# Editing a minibinder against a 4,5-dioxygenase

The target is a 4,5-dioxygenase from Alphaproteobacteria.

Target sequence: MSEPVEAARITDYHMHVYYDAGSRDRAALLRDWVESRFTVQMGRWHDAPVGPHVQPMYQIRFAPDMFPLVVPFVMMNRMGLTVLLHPQSGRPRDDHTINAVWMGEVLPVKTEVLRETD

Starting binder: MNPVEMFLFFTIDELEQLQKALDKAVKGDPESLREGVREFKKVYRKRIASLSEKDRKAGEELERRLLKSPDIYGGLFELQDAVDFVLEIKRNQ

Folding the sequences together gives this model.
Amino acid sequence: MSEPVEAARITDYHMHVYYDAGSRDRAALLRDWVESRFTVQMGRWHDAPVGPHVQPMYQIRFAPDMFPLVVPFVMMNRMGLTVLLHPQSGRPRDDHTINAVWMGEVLPVKTEVLRETD
Amino acid sequence: MNPVEMFLFFTIDELEQLQKALDKAVKGDPESLREGVREFKKVYRKRIASLSEKDRKAGEELERRLLKSPDIYGGLFELQDAVDFVLEIKRNQ
């Protein structure tokens, strides 16, 4: 690895806010706060595990120019919810693992359902 | 063309079929993924084949971008969200 990977390859960011039955109301409040304040694409509530995710969550998608607004806001206002933040770099397995940022717990991600390359 | 713009060409009945297919596709197991994507493509491709050449090509490009993405679940979630949004619009008309 002789040169850094350029952040310019990141096309957008995905944030996953995880919850359970006991924390869903807090997740709803955070969801409403983020959607009302920032330019994001708010995903549906996934009340059962989907894809690589092992517990309920919703996804927030945002462009790189929203990163310095959304990420600090969630850091300060997640109310103890576990959050996965990752780039979209064209390498989804890496993005969910070595490129991922976790707030709170680090949860298992079912990387076997993700394709990276060969 | 973004997914919302494409799905405006679809009827409510077609969008409901797409929604069911996508709900199956995201379950996380390979069988559900294969079956859900197959069902999605059947309805999706039938509709886009009836569009103008320009819009059909846009629909084919959208399919490639989201369903052949290395992040297949990211593409499926984006499609789910767009179908949900357009269904809400059409049901409120």

Every structure and binding outcome here is a computed prediction, not a measurement.

## G74L and E78T

The starting binder is our reference, the best design so far. On its helix 5, G74 grazes target H14 and E78 grazes target R61. Do G74L and E78T strengthen or weaken the complex?

Result: They are predicted to weaken it greatly. No reliable pose emerges. Leucine may crowd the space glycine leaves open, though E78T could contribute.

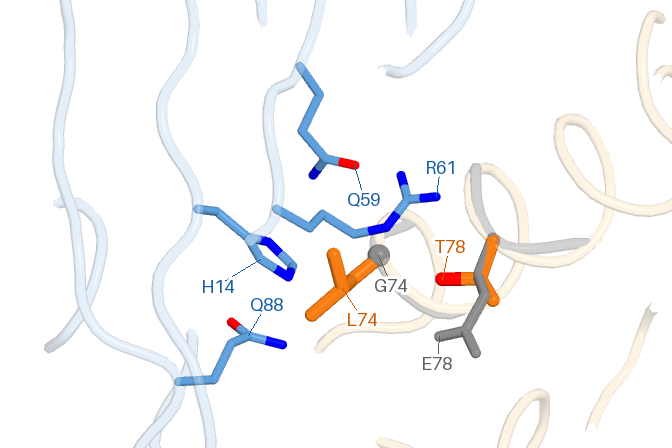
G74L and E78T overlaid on the reference pose near H14, Q59, R61 and Q88, with old side chains gray, new ones orange and target residues blue. The close-ups each come from a single predicted structure, whose polar contacts are dashed; the text counts only contacts that most of the models share.

## Q19Y and D84E

Q19 on binder helix 2 brushes target R44, which forms a salt bridge with D84 on helix 5. Do Q19Y and D84E leave the target bound more firmly?

Result: No, less firmly in the model. Y19 hydrogen-bonds to R44, E84 keeps the bridge, and binder S69 gains a backbone hydrogen bond to target R115. These contacts don't explain the decline.

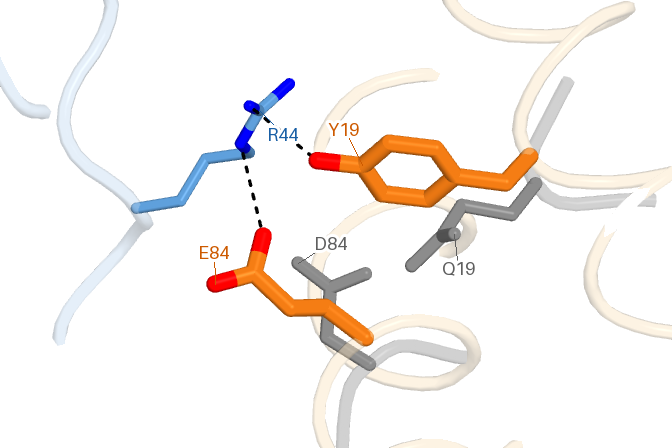
D84E and Q19Y beside target R44.

## K27L and D81Q

K27 on binder helix 2 skims target P49, V50 and G51. D81 on helix 5 rests against target G43, hydrogen-bonds to R44's backbone and salt-bridges R61. How does the K27L/D81Q mutant compare with the reference?

Result: Its predicted affinity falls short, and its placement is uncertain. Neutral glutamine cannot form a salt bridge, a plausible cause, although neither edit is isolated.

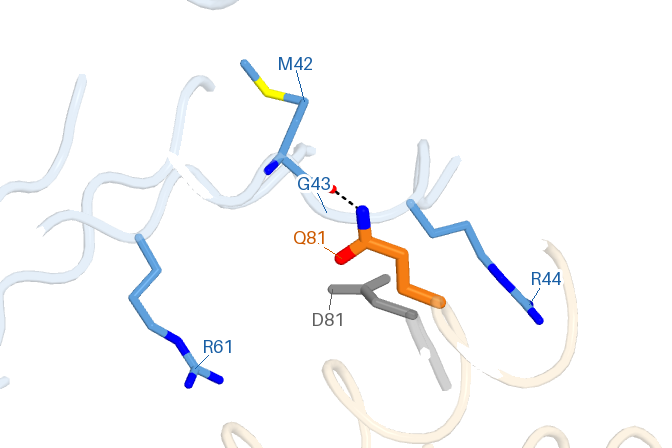
D81Q near target M42, G43, R44 and R61.

## D81Y and D84Q

Binder D81 and D84 pair with target R61 and R44, respectively. Is binding lost with D81Y and D84Q?

Result: Yes, predicted binding declines sharply. The model finds no convincing arrangement, perhaps because both arginines lose a negatively charged partner.

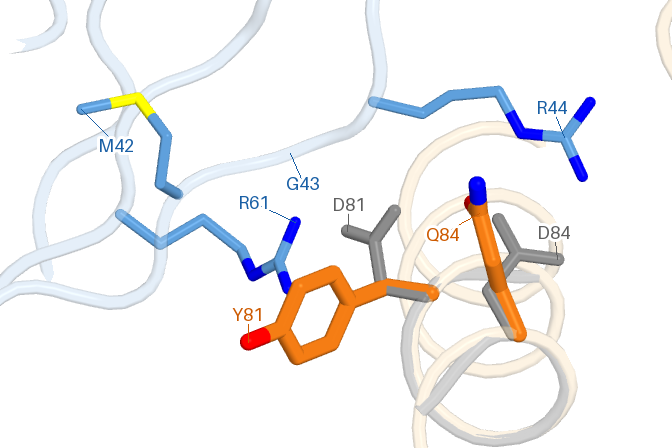
D81Y and D84Q overlaid on the reference pose near target G43, R44 and R61.

## G74A and E78K

Binder G74 and E78 lie just within reach of target H14 and R61. Do G74A and E78K strengthen or weaken the complex?

Result: Neither, by prediction, so the reference stays. A74 grazes target H14 and Q88, K78 lies against R61, and binder D71 loses its hydrogen bond to Q88. A methyl group apparently fits at 74, and negative charge seems dispensable at 78.

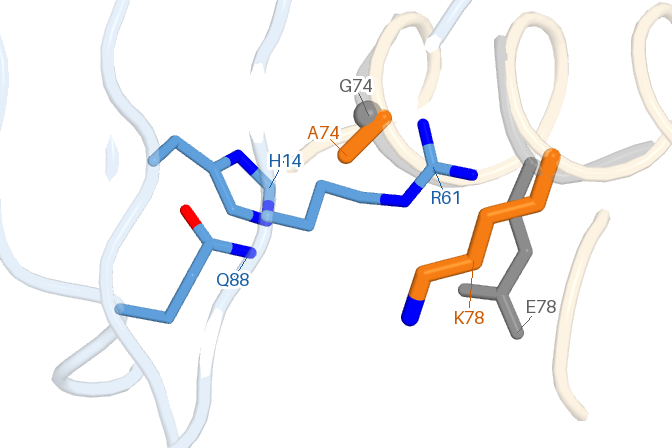
E78K and G74A near target H14, R61 and Q88.

## D23K and V26Q

On binder helix 2, D23 salt-bridges target R44, while V26 nestles against target V50 and shares a backbone hydrogen bond with G51. Do D23K and V26Q tighten the grip?

Result: No, the predicted grip is far looser, with no dependable pose. Lysine may repel R44, and polar glutamine may suit the greasy V50 poorly.

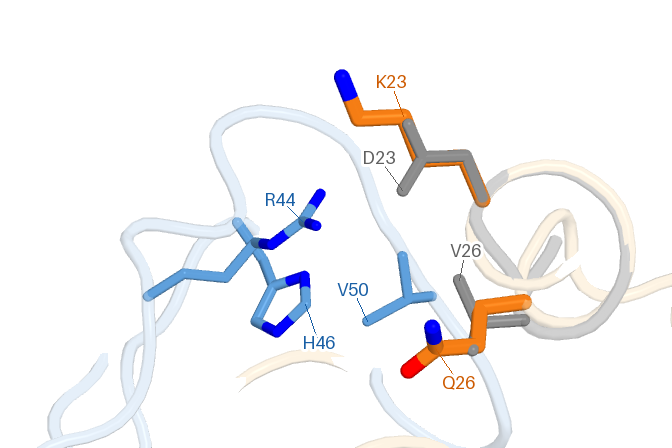
V26Q and D23K overlaid on the reference pose near target R44, H46 and V50.

## V26T and E78I

Binder V26 meets target V50 and G51, and E78 brushes target R61. How does the V26T/E78I mutant's affinity compare?

Result: It is predicted to fall far short of the reference, with its docking unresolved. Threonine resembles valine in shape, so its polarity may be the trouble, but branched isoleucine at 78 could also be responsible.

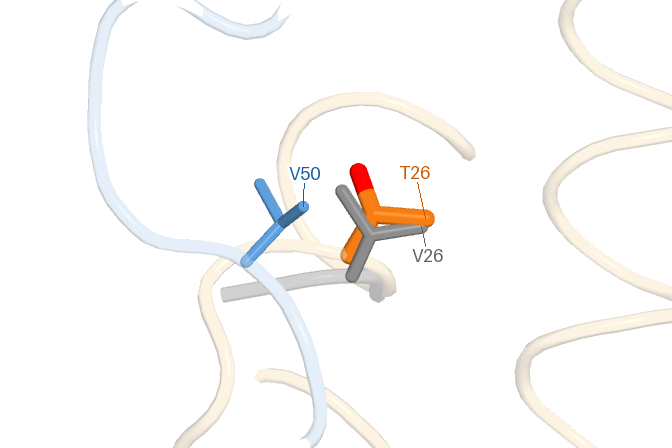
V26T overlaid on the reference pose beside target V50.

## D71N and F77W

D71, in a binder loop, hydrogen-bonds to target Q88 and touches P92. F77 on helix 5 sits among target H46, V50, H53 and M57. Is binding lost with D71N and F77W?

Result: Yes, modelled binding drops steeply, leaving no trustworthy pose. Tryptophan may overfill the pocket, and losing the charge at 71 may also hurt.

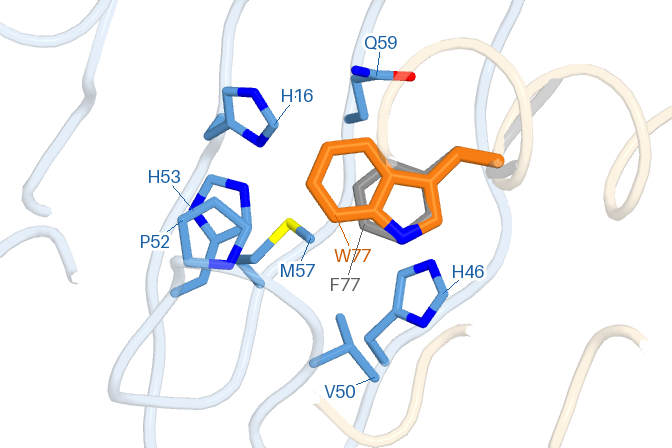
F77W overlaid on the reference pose among target H46, V50, H53 and M57.

## D23Y and E78L

Binder D23 pairs with target R44, while E78 only skims target R61. Do D23Y and E78L strengthen or weaken the complex?

Result: They greatly weaken the predicted complex, whose geometry becomes uncertain. Losing the R44 salt bridge is a likely cost, inseparable here from E78L.

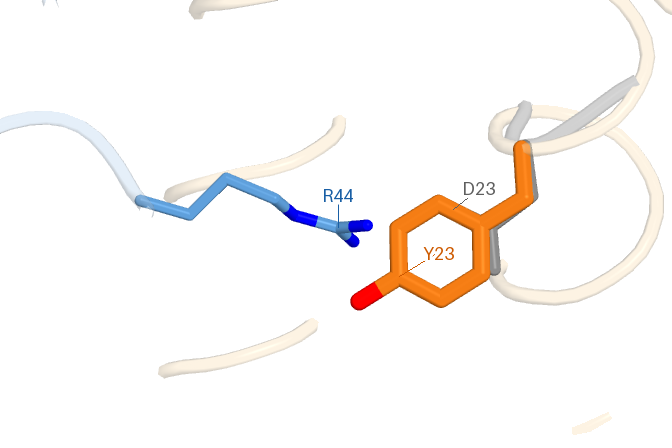
D23Y overlaid on the reference pose beside target R44.

## Y73V and F77Y

Y73 on binder helix 5 covers target G51, P52 and V113, while F77 occupies its pocket a turn away. Do Y73V and F77Y hold the target more firmly?

Result: No, far less firmly in the model, which settles on no clear pose. Valine probably covers less surface, and the added hydroxyl at 77 may fit poorly.

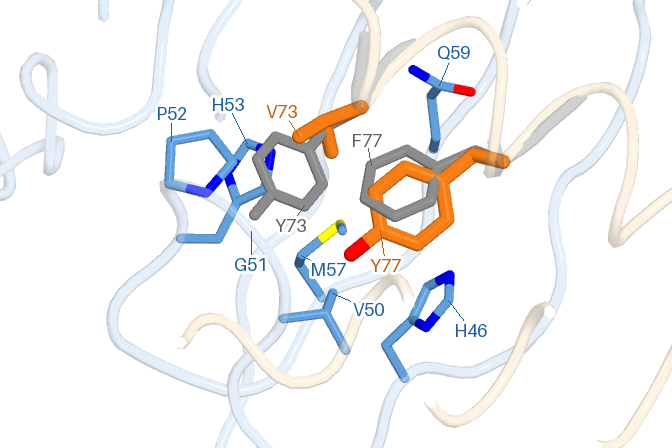
F77Y and Y73V overlaid on the reference pose near target H46, V50, P52 and M57.

## F77L and D81N

Binder F77 fills the pocket beside target M57, and D81 engages target G43, R44 and R61. How does the F77L/D81N mutant compare?

Result: Its computed affinity falls far below the reference's, without a reliable pose. Although conservative, these edits remove an aromatic ring and a charge, and either might matter.

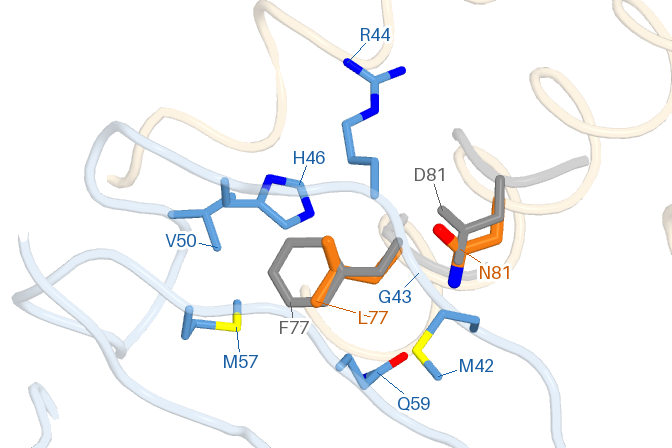
F77L and D81N near target G43, R44, H46, V50 and M57.

## K27E and F77Y

Binder K27 grazes the target's P49–G51 stretch, and F77 contacts target H46, V50, H53 and M57. Is binding lost with K27E and F77Y?

Result: Yes, predicted binding declines heavily, and the placement is unclear. Both F77Y mutants fare badly, suggesting an unwelcome hydroxyl, though each carries another edit.

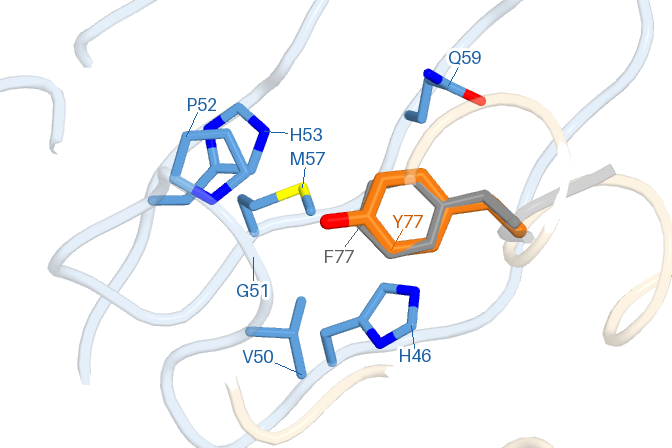
F77Y among target H46, V50, H53 and M57.

## N2T and L66F

Neither N2, in the binder's opening loop, nor L66, on helix 4, steadily touches the target. Do N2T and L66F strengthen or weaken the complex?

Result: They are predicted to strengthen it, and this mutant becomes the reference. Neither new residue makes steady contact, but binder E78 now leans on target R61. The contacts offer little explanation, so the benefit may be indirect.

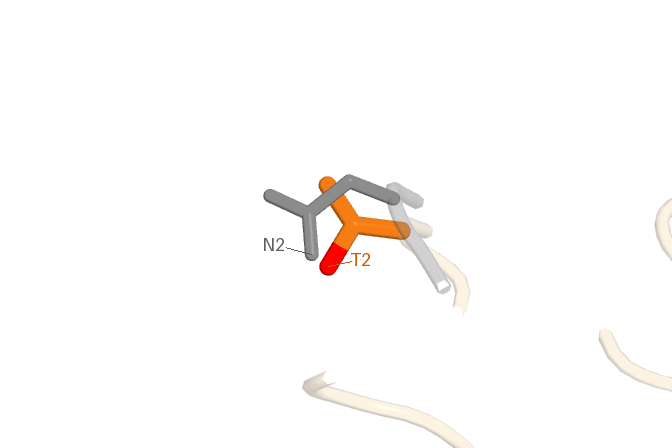
N2T, with no target residue close enough to draw.

## D71R and F77P

Binder D71 contacts target Q88 and P92, and F77 sits in its pocket. Do D71R and F77P secure the target more firmly than the new reference does?

Result: No, far less firmly by prediction, with no credible pose. Proline removes the aromatic ring and probably distorts helix 5, while arginine reverses the charge at 71.

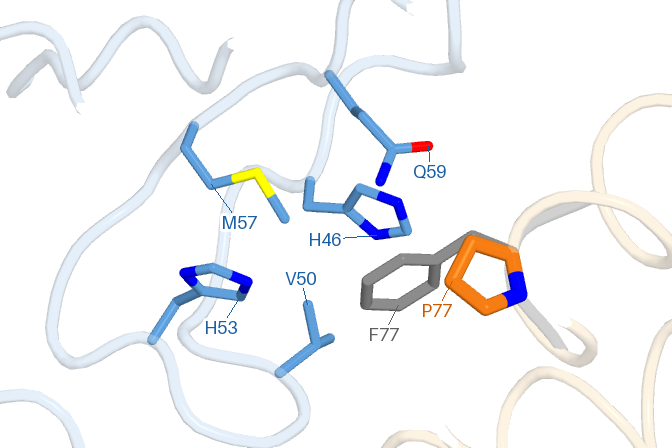
F77P overlaid on the reference pose among target H46, V50, H53 and M57.

## F9L and Q19M

F9 on binder helix 1 has no lasting target contact, and Q19 only brushes target R44. How does the F9L/Q19M mutant compare?

Result: It far outperforms the reference in predicted affinity, and both edits carry forward. M19 now rests against R44, while L9 makes no steady contact. Flexible, nonpolar methionine may suit arginine's hydrocarbon stem, though F9L could help through the binder's fold.

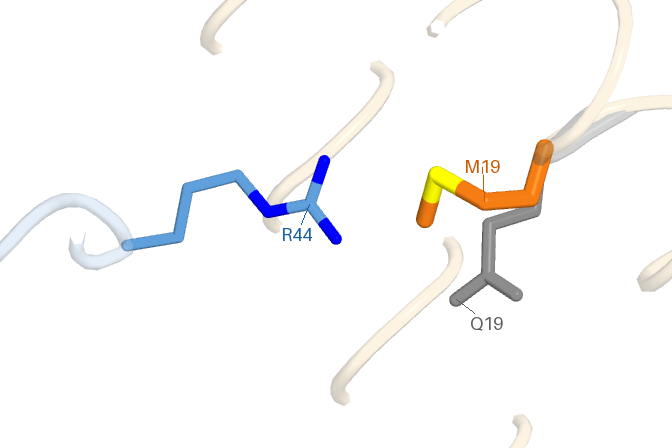
Q19M beside target R44.

## L62I and D71N

L62 on binder helix 4 lacks steady target contact. Binder D71 hydrogen-bonds to target Q88 and presses against both Q88 and P92. Is binding lost with L62I and D71N?

Result: Yes, computed binding declines sharply. N71 keeps the hydrogen bond and P92 contact but loses the Q88 packing, and I62 makes no steady contact. The missing charge may matter, as might isoleucine's effect on the helix.

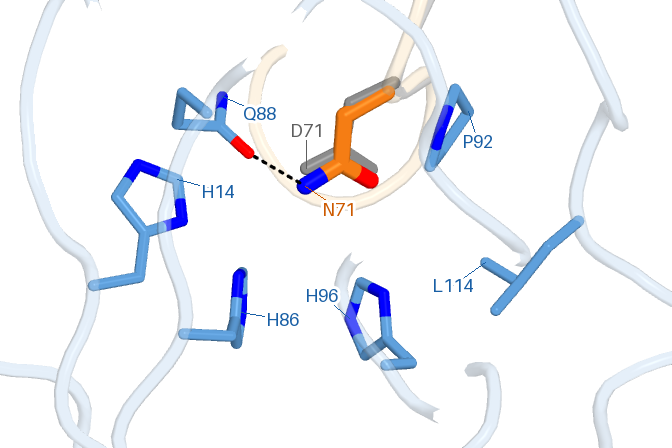
D71N near target H14, H86, Q88, P92 and H96.

## D13E and D71N

D13 on binder helix 2 has no steady target partner, while D71 meets target Q88 and P92. Do D13E and D71N strengthen or weaken the complex?

Result: They are predicted to weaken it greatly. N71 again keeps its hydrogen bond and P92 contact but loses the Q88 packing. E13 finds no steady partner, and binder P70 gains contact with target D118. D71N is the shared suspect, though these small shifts hardly explain so large a drop.

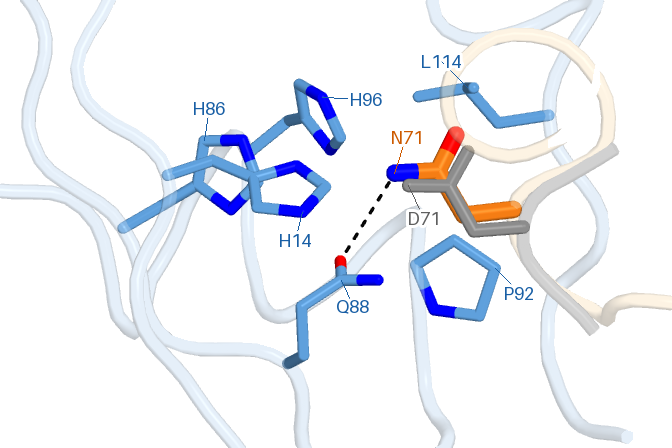
D71N beside target H14, Q88, P92, H96 and L114.

## The design with N2T, F9L, Q19M and L66F

The best design carries these four edits. It has a confidently modelled interface and is predicted to bind far better than the start.

Final sequence: MTPVEMFLLFTIDELEQLMKALDKAVKGDPESLREGVREFKKVYRKRIASLSEKDRKAGEELERRFLKSPDIYGGLFELQDAVDFVLEIKRNQ

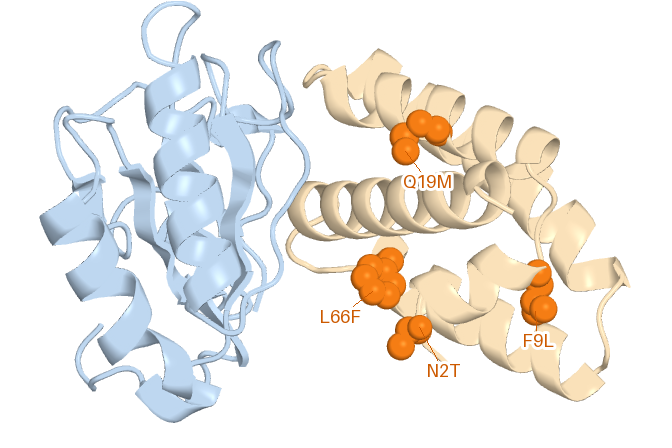
The final complex, target pale blue and binder pale orange, with N2T, F9L, Q19M and L66F as orange spheres.

## What this target wants

Every mutant pairs two edits, so lessons about single positions are inferences. The predictions favor acidic side chains facing the target's arginines: binder D23 and D84 at R44, and D81 linking R44's backbone with R61. They also favor methionine at binder position 19 against R44, at least alongside F9L.

For packing, they favor binder F77 among target H46, V50, H53 and M57, binder Y73 over target G51, P52 and V113, and binder V26 against target V50. In the binder's loop, aspartate at 71 appears preferable even to asparagine, which also hydrogen-bonds to target Q88.

The models argue against removing the charge at binder positions 23, 71 or 81, replacing F77, making 26 polar or putting bulk at 74. Position 78 accepts lysine alongside G74A, whereas threonine, isoleucine and leucine appear there only in mutants predicted to bind far worse. Extra hydrogen bonds guarantee nothing, and positions without steady target contact deserve attention, since N2T and L66F together improve predicted binding.